Nanobody variants against bacterial ribosomal protein bL9

The nanobody covered one face of a long helix in the bacterial large ribosomal subunit protein bL9, where phenylalanines and leucines lie among lysines and glutamates, together with charged strands and loops toward either end. Nothing was tested at the bench, so all structures and effects on binding are computational predictions.

Target sequence: MKVILTKDIKGTGKKGDVIEVRDGYGRNFLLPNGLAMPASEGNIKRFEHILKEFEKKKERLIKTAGDIKAKLEEITLNIKKKAGQDGKLFGSVTPQELSDLIKKETGIYIEKKKIRIEEPIKSTGLHTFSVNIEKGIIASVKLEVEKEA

Starting nanobody: QVQLQESGGGLVQAGGSLRLSCTTSGFSFYLQAFSWFRQAPGEEREFVGEIGSGSGDTRYADSVKGRFTISRDNAKNTFYLQMNSLKTEDTAVYYCARTRYSYDGSLRYTYDPWGQGTQVTVSS

Structure prediction before any mutation:
């Protein structure tokens, strides 16, 4: 019999898989224990509707990520850091500092793990860093590092 | 067992075209979403694009938009990557993967299983 798994089952499959199982296993174990539902034409259609609704939500989230990218790319963030006479910082700018700065300046929360600093930011002047908002949506963000008086 | 197998890789001149296939087995193809990734030597795997379940909406990385197209044939349990206007920087091992999405305050991705990969080499 064909079933749709409603939970992950080691050795059998994952939630949402449509699989063929022995009739006894399906009828006497999977179905009664709420681990699967029959892959009837009606149940497959209901599952397709759930997937369609989820795909619409994903599309909204991807569009929102694109809007965040556009907003972050049109601004230049500013941070003041202690520096020597040669413009060298006494420390580097961290992803946590950039996350906090983005939140302060834009109201947008970006987890520090989504921030990538390709070249260490150890001097005053203009720099860029990357924000990995979603798969395939990466913002290149401008940062001006100013010497603290 | 759920399995994915890439095919169609090879050597092609810059400006040329190549079509990759990913054949699937062991699960209901129509209800699944899929992605293409690539990995150049010494680099991390890079997202190329995705196709949703069912009739499937597509999405692409900026680096391949307008040049690459993903499609699926639900009757053959196969999805494709059509690569046009190829550049030397497209040289990589290309991987297909089953994609699952979840949401817990942000969009989460799981890629399981992966194909074994197929080499694409673009010469000048």
């Amino acid at each position: 019999m064909k079933v749709i798994l409603t939970k992950d089952i080691k050795g059998t499959g994952k939630k949402g898989d449509v699989i063929e199982v022995r009739d006894g296993y399906g009828r006497n174990f999977l179905l009664p224990n709420g681990l699967a539902m029959p892959a009837s034409e009606g149940n497959i259609k209901r599952f397709e509707h759930i997937l369609k609704e989820f795909e619409k939500k994903k599309e909204r989230l991807i569009k929102t990520a694109g809007d965040i990218k556009a907003k972050l790319e049109e601004i230049t963030l500013n941070i003041k850091k202690k520096a020597g006479q040669d413009g060298k910082l006494f420390g580097s700018v961290t992803p946590q500092e950039l996350s906090d700065l983005i939140k302060k300046e834009t109201g947008i929360y970006i987890e520090k793990k989504k921030i990538r600093i390709e070249e260490p930011i150890k001097s005053t002047g203009l720099h860029t860093f990357s924000v990995n908002i979603e798969k395939g949506i990466i913002a290149s963000v401008k940062l001006e590092v100013e010497k603290e008086a | 067992q759920v399995q994915l197998q890439e095919s169609g890789g090879g050597l092609v001149q810059a400006g040329g075209s190549l079509r990759l296939s990913c054949t699937t087995s062991g699960f209901s193809f129509y209800l699944q979403a899929f992605s293409w990734f690539r990995q150049a030597p010494g680099e991390e795997r890079e997202f190329v694009g995705e196709i949703g379940s069912g009739s499937g909406d597509t999405r692409y990385a900026d680096s391949v938009k307008g040049r690459f197209t993903i499609s699926r044939d639900n009757a053959k349990n196969t999805f494709y990557l059509q690569m046009n206007s190829l550049k030397t920087e497209d040289t990589a091992v290309y991987y297909c993967a089953r994609t699952r999405y979840s949401y817990d305050g942000s969009l989460r991705y799981t890629y399981d299983p992966w194909g074994q990969g197929t080499q694409v080499t673009v010469s000048s």

Residues are numbered sequentially along each chain, without an antibody numbering scheme. In the starting model, the binder met the helix with Leu31 of CDR1 and with Tyr101, Tyr103 and Leu107 of CDR3. Salt bridges included binder Arg98 with target Asp17 and binder Glu50 with target Lys58. Each candidate was made from the running best and compared with it.

1. L31V, in CDR1, was predicted to weaken binding. The leucine had rested against target Phe47 and Leu51, whereas the valine variant could not be placed reliably. Valine is shorter and branches closer to the backbone, so it may have fallen short of this hydrophobic patch.

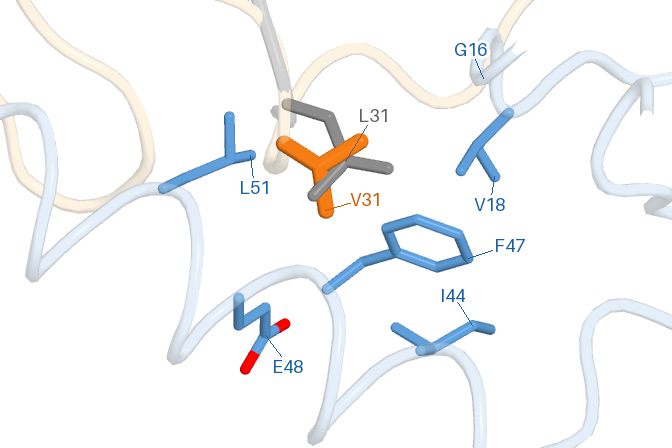
L31V, with the old side chain in gray, the new one in orange and target residues, including Phe47 and Leu51, in blue. Dashes in these pictures mark polar contacts in a single prediction; the text counts only contacts that most of the models share.

2. With G54Y, in CDR2, predicted affinity rose, and this candidate became the running best. Glycine had made no consistent contact, while tyrosine lay against target Glu48 and Lys52, whose methylene groups can support an aromatic ring. Binder Ser55 and Tyr101 gained hydrogen bonds to target Glu55, although Tyr101 lost its bond to target Lys58 and binder Tyr30 stopped packing against Glu48. The benefit probably came from covering more of the helix, perhaps aided by these adjustments.

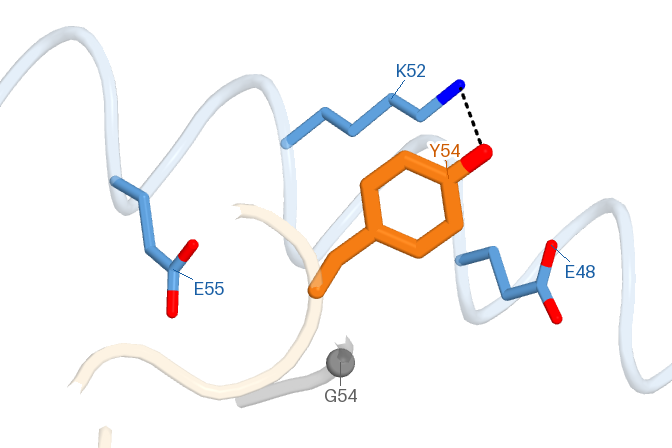
G54Y beside target Glu48, Lys52 and Glu55.

3. Y101R, in CDR3, was computed to be strongly unfavorable. Tyrosine had covered target Leu51, Phe54 and Glu55 and hydrogen-bonded to the glutamate; with arginine, no dependable binding mode emerged. Arginine could in principle pair with Glu55, but it was probably a poor substitute for the ring against the two nonpolar side chains.

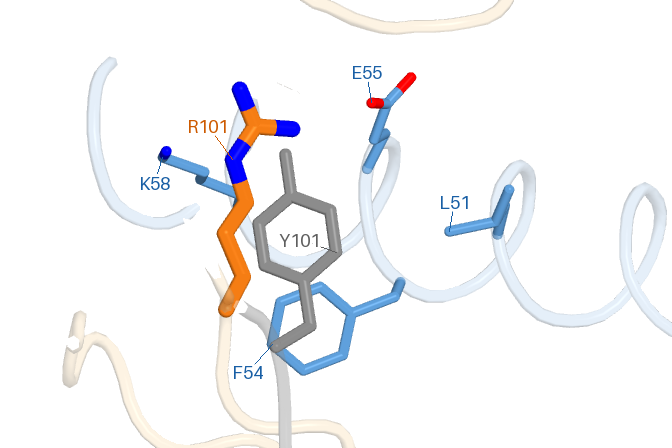
Y101R superimposed on the earlier design's pose, with target Leu51, Phe54, Glu55 and Lys58.

4. The CDR1 change A33R was predicted to destabilize the complex severely. Alanine had only grazed target Glu55, and the placement of the arginine variant was uncertain. A nearby acid does not guarantee a salt bridge: there may have been too little room for arginine, and target Lys58 could have repelled it.

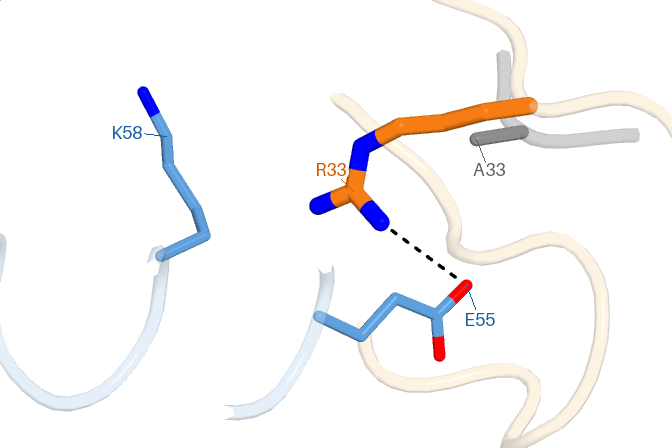
A33R near target Glu55 and Lys58.

5. Predicted affinity fell with L107K, in CDR3. Leucine had nestled among target Phe54, Lys57, Lys58 and Leu61. The variant docked differently, its lysine forming a salt bridge with target Asp17 instead. A positive charge was presumably unwelcome in a nonpolar patch bordered by lysines.

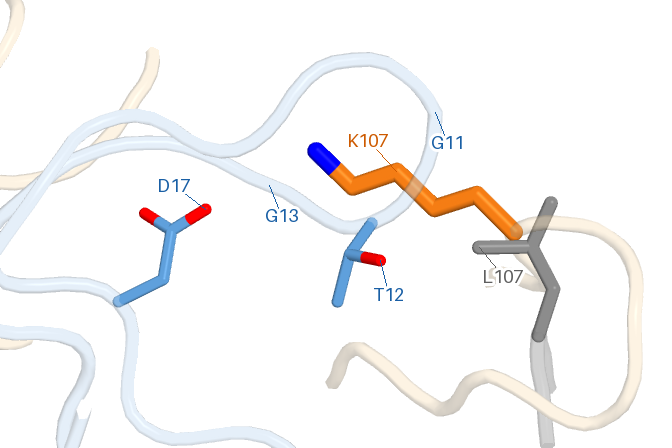
L107K with the old binder superimposed on the new pose, showing target Gly11, Thr12, Gly13 and Asp17.

6. R100N, also in CDR3, was expected to hurt binding greatly. Arginine had formed a salt bridge with target Asp17 and lain against target Lys14 despite their like charges. The asparagine variant had no well-defined position on the target. Arginine's reach and its pairing with the aspartate seem to have outweighed any repulsion.

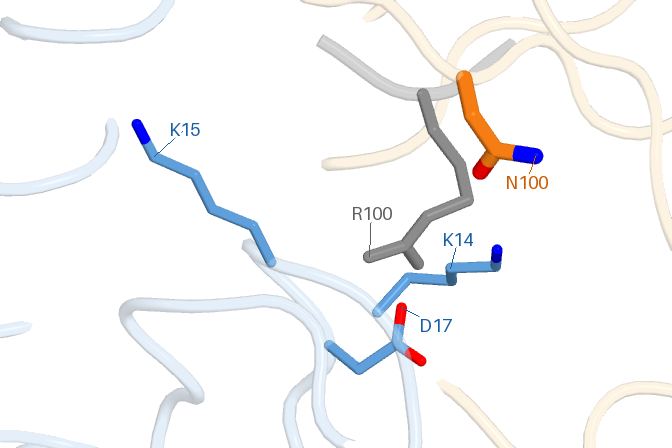
R100N with target Lys14, Lys15 and Asp17.

7. L107W was computed to be unfavorable. Tryptophan kept the leucine's contacts with target Phe54 and Lys57 but lost those with Lys58 and Leu61, while binder Tyr101 regained its hydrogen bond to Lys58. Taken with the lysine result, this suggested that shape mattered here as well as hydrophobicity, with a broad, flat ring fitting less well than leucine.

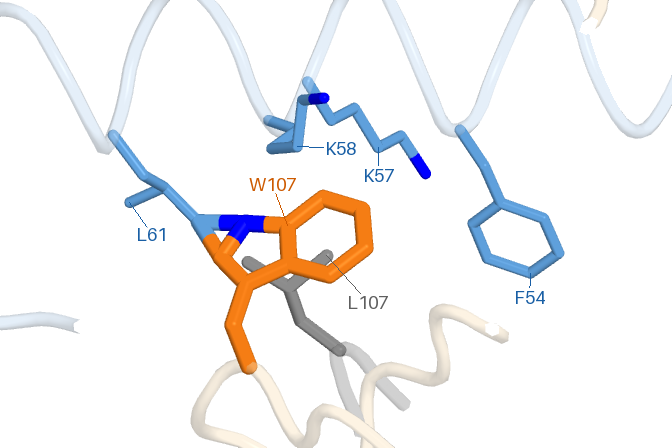
L107W alongside target Phe54, Lys57, Lys58 and Leu61.

8. With Y109R, in CDR3, predicted affinity fell sharply. In the running best, tyrosine leaned on target Lys58, but the variant gave no trustworthy arrangement of the two chains. Replacing a ring with a positive charge beside a lysine could both remove packing and add repulsion.

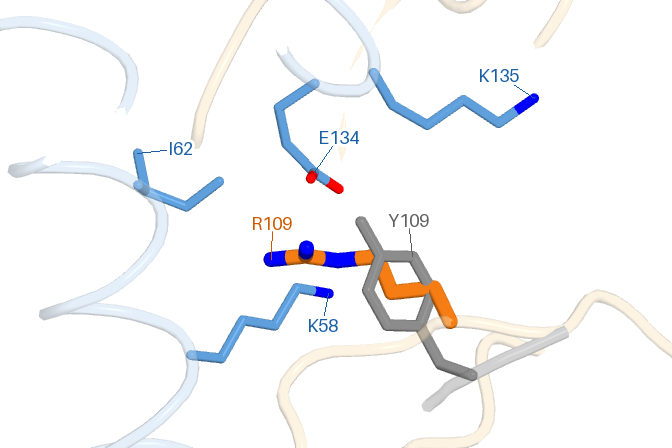
Y109R overlaid on the earlier design's pose, with target Lys58, Ile62, Glu134 and Lys135.

9. Y103R, in the same loop, was predicted to weaken binding. By this stage the tyrosine lay against target Gly16, Phe47 and Leu51. Arginine instead sat against target Lys15, bringing like charges together. Both the lost hydrophobic contact and the repulsion probably contributed.

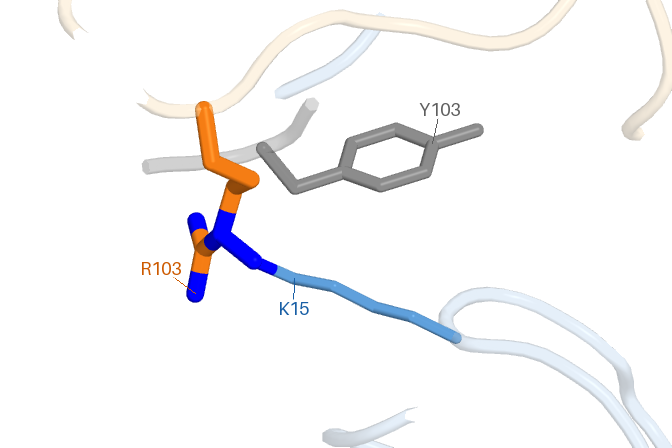
Y103R and target Lys15, with the old binder overlaid on the new pose.

10. R98H, at the base of CDR3, was expected to hurt. The arginine's salt bridge with target Asp17 gave way to a glancing contact, and binder Leu107 lost its packing against target Lys57. Histidine is shorter and mostly uncharged at neutral pH, which likely made it a poorer partner for the aspartate.

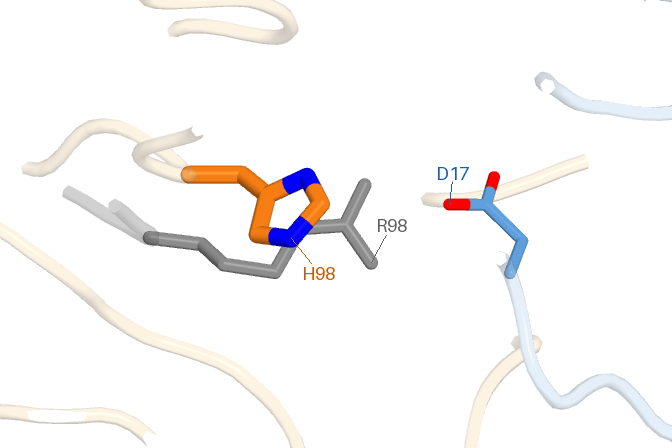
R98H next to target Asp17.

11. R59W, in CDR2, was computed to be highly unfavorable. Arginine had touched target Ile62 and hydrogen-bonded to the backbone of target Lys135; tryptophan packed against Lys58, Ile62 and Lys135 without that bond. Target Gly136 exchanged its contact with binder Phe47 for contacts with binder Ala61 and Asp62, and binder Tyr101 lost its hydrogen bond to target Glu55. The added packing apparently could not make up for the interactions it displaced.

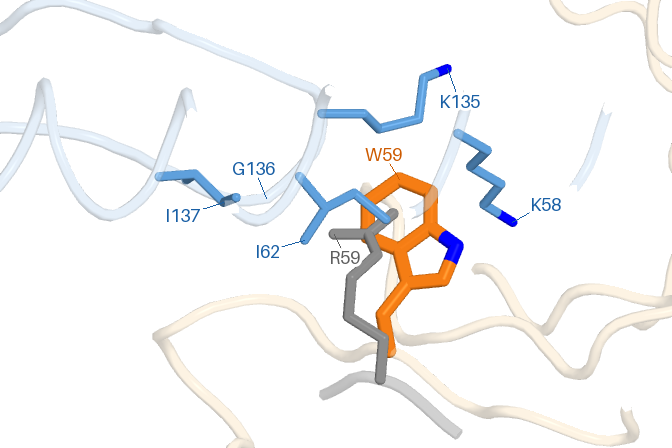
R59W among target Lys58, Ile62, Lys135, Gly136 and Ile137.

12. G105W, in CDR3, left predicted affinity about the same and was not kept. Glycine had just brushed target Lys57, and tryptophan found no lasting partner. The ring may have pointed toward solvent, where its bulk would add little to the interface.

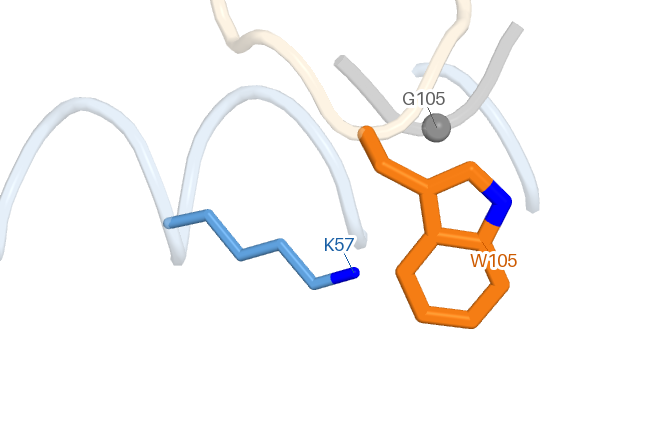
G105W near target Lys57.

13. S102I, in CDR3, was predicted to stabilize the complex and joined G54Y in the running best. Like serine, isoleucine made only marginal contact with target Phe54, so its own contacts did not explain the result. Its binder neighbor Tyr103 gained packing against target Lys15 and Ile50 and a backbone hydrogen bond to Lys15, while binder Ser55 and Tyr101 lost hydrogen bonds to target Glu55. The beta-branched side chain may have acted indirectly, by shaping the loop.

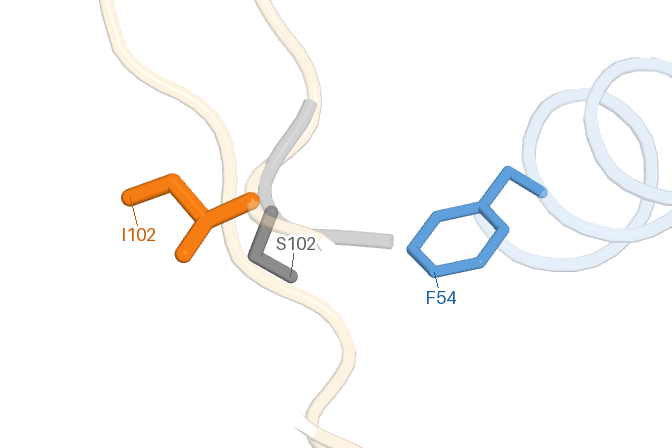
S102I beside target Phe54.

14. Y109R, now made in the running best carrying Ile102, was predicted to weaken binding greatly. Here the tyrosine had both rested on target Lys58 and hydrogen-bonded to target Glu134. Arginine held no consistent contact, and the binder adopted another orientation. Similar outcomes in two backgrounds suggested that arginine itself suited this position poorly.

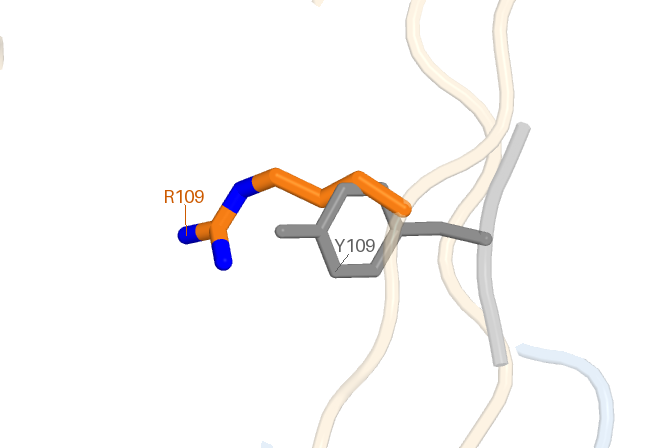
Y109R with the old binder superimposed on the new pose and no target residue near enough to draw.

15. Y111F, in CDR3, was computed to be roughly neutral, and the running best kept its tyrosine. Either ring lay against target Lys135, suggesting that the hydroxyl was dispensable. Elsewhere, binder Tyr101 traded packing against target Lys58 for a hydrogen bond to Glu55, and binder Tyr103 lost its packing against target Lys15.

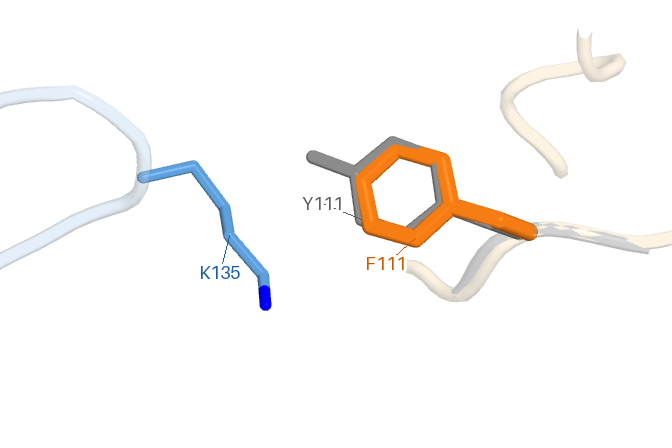
Y111F against target Lys135.

16. Y109F was predicted to destabilize the complex. Phenylalanine still met target Lys58 and also reached Leu61, but could not hydrogen-bond to Glu134. Renewed bonds from binder Ser55 and Tyr101 to target Glu55, and packing of binder Leu107 against Lys58, did not compensate. The penalty was smaller than with arginine, consistent with both the ring and the hydroxyl contributing.

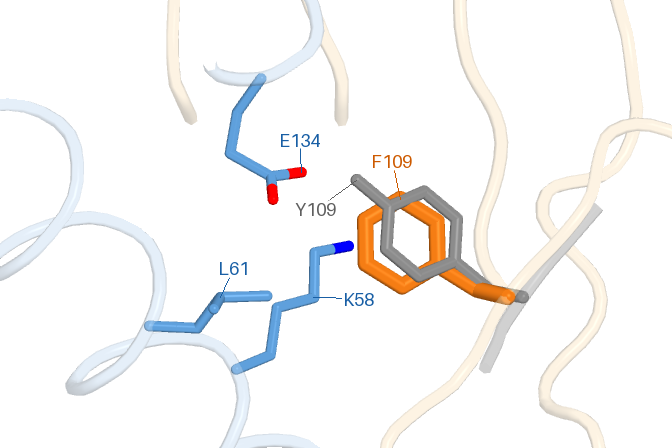
Y109F with target Lys58, Leu61 and Glu134.

The best design overall carried G54Y/S102I. Its predicted binding was far more favorable than that of the start, although confidence in the modelled interface was moderate.

Final nanobody: QVQLQESGGGLVQAGGSLRLSCTTSGFSFYLQAFSWFRQAPGEEREFVGEIGSYSGDTRYADSVKGRFTISRDNAKNTFYLQMNSLKTEDTAVYYCARTRYIYDGSLRYTYDPWGQGTQVTVSS

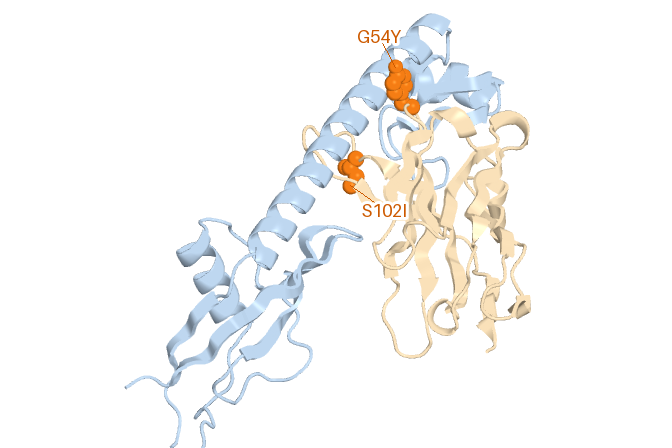
The whole final complex, with the target in pale blue, the binder in pale orange and the side chains changed by G54Y/S102I as orange spheres.

The predictions favored a binder that covered the helix with well-fitted nonpolar and aromatic side chains: Leu31, Tyr101, Tyr103 and Leu107 over target Phe47, Leu51 and Phe54, with Tyr54 against target Lys52. Isoleucine was preferred to serine at binder position 102, perhaps for loop shape. Position 109 did best with tyrosine, whose hydroxyl could reach target Glu134, whereas either tyrosine or phenylalanine served at 111.

Arginine was favored where it had a polar partner, at binder positions 98 and 100 near target Asp17 and at 59 against the backbone of target Lys135. The predictions argued against shortening binder Leu31, placing tryptophan at 59 or 107, and introducing positive charge at 33, 101, 103, 107 or 109, opposite this lysine-rich surface.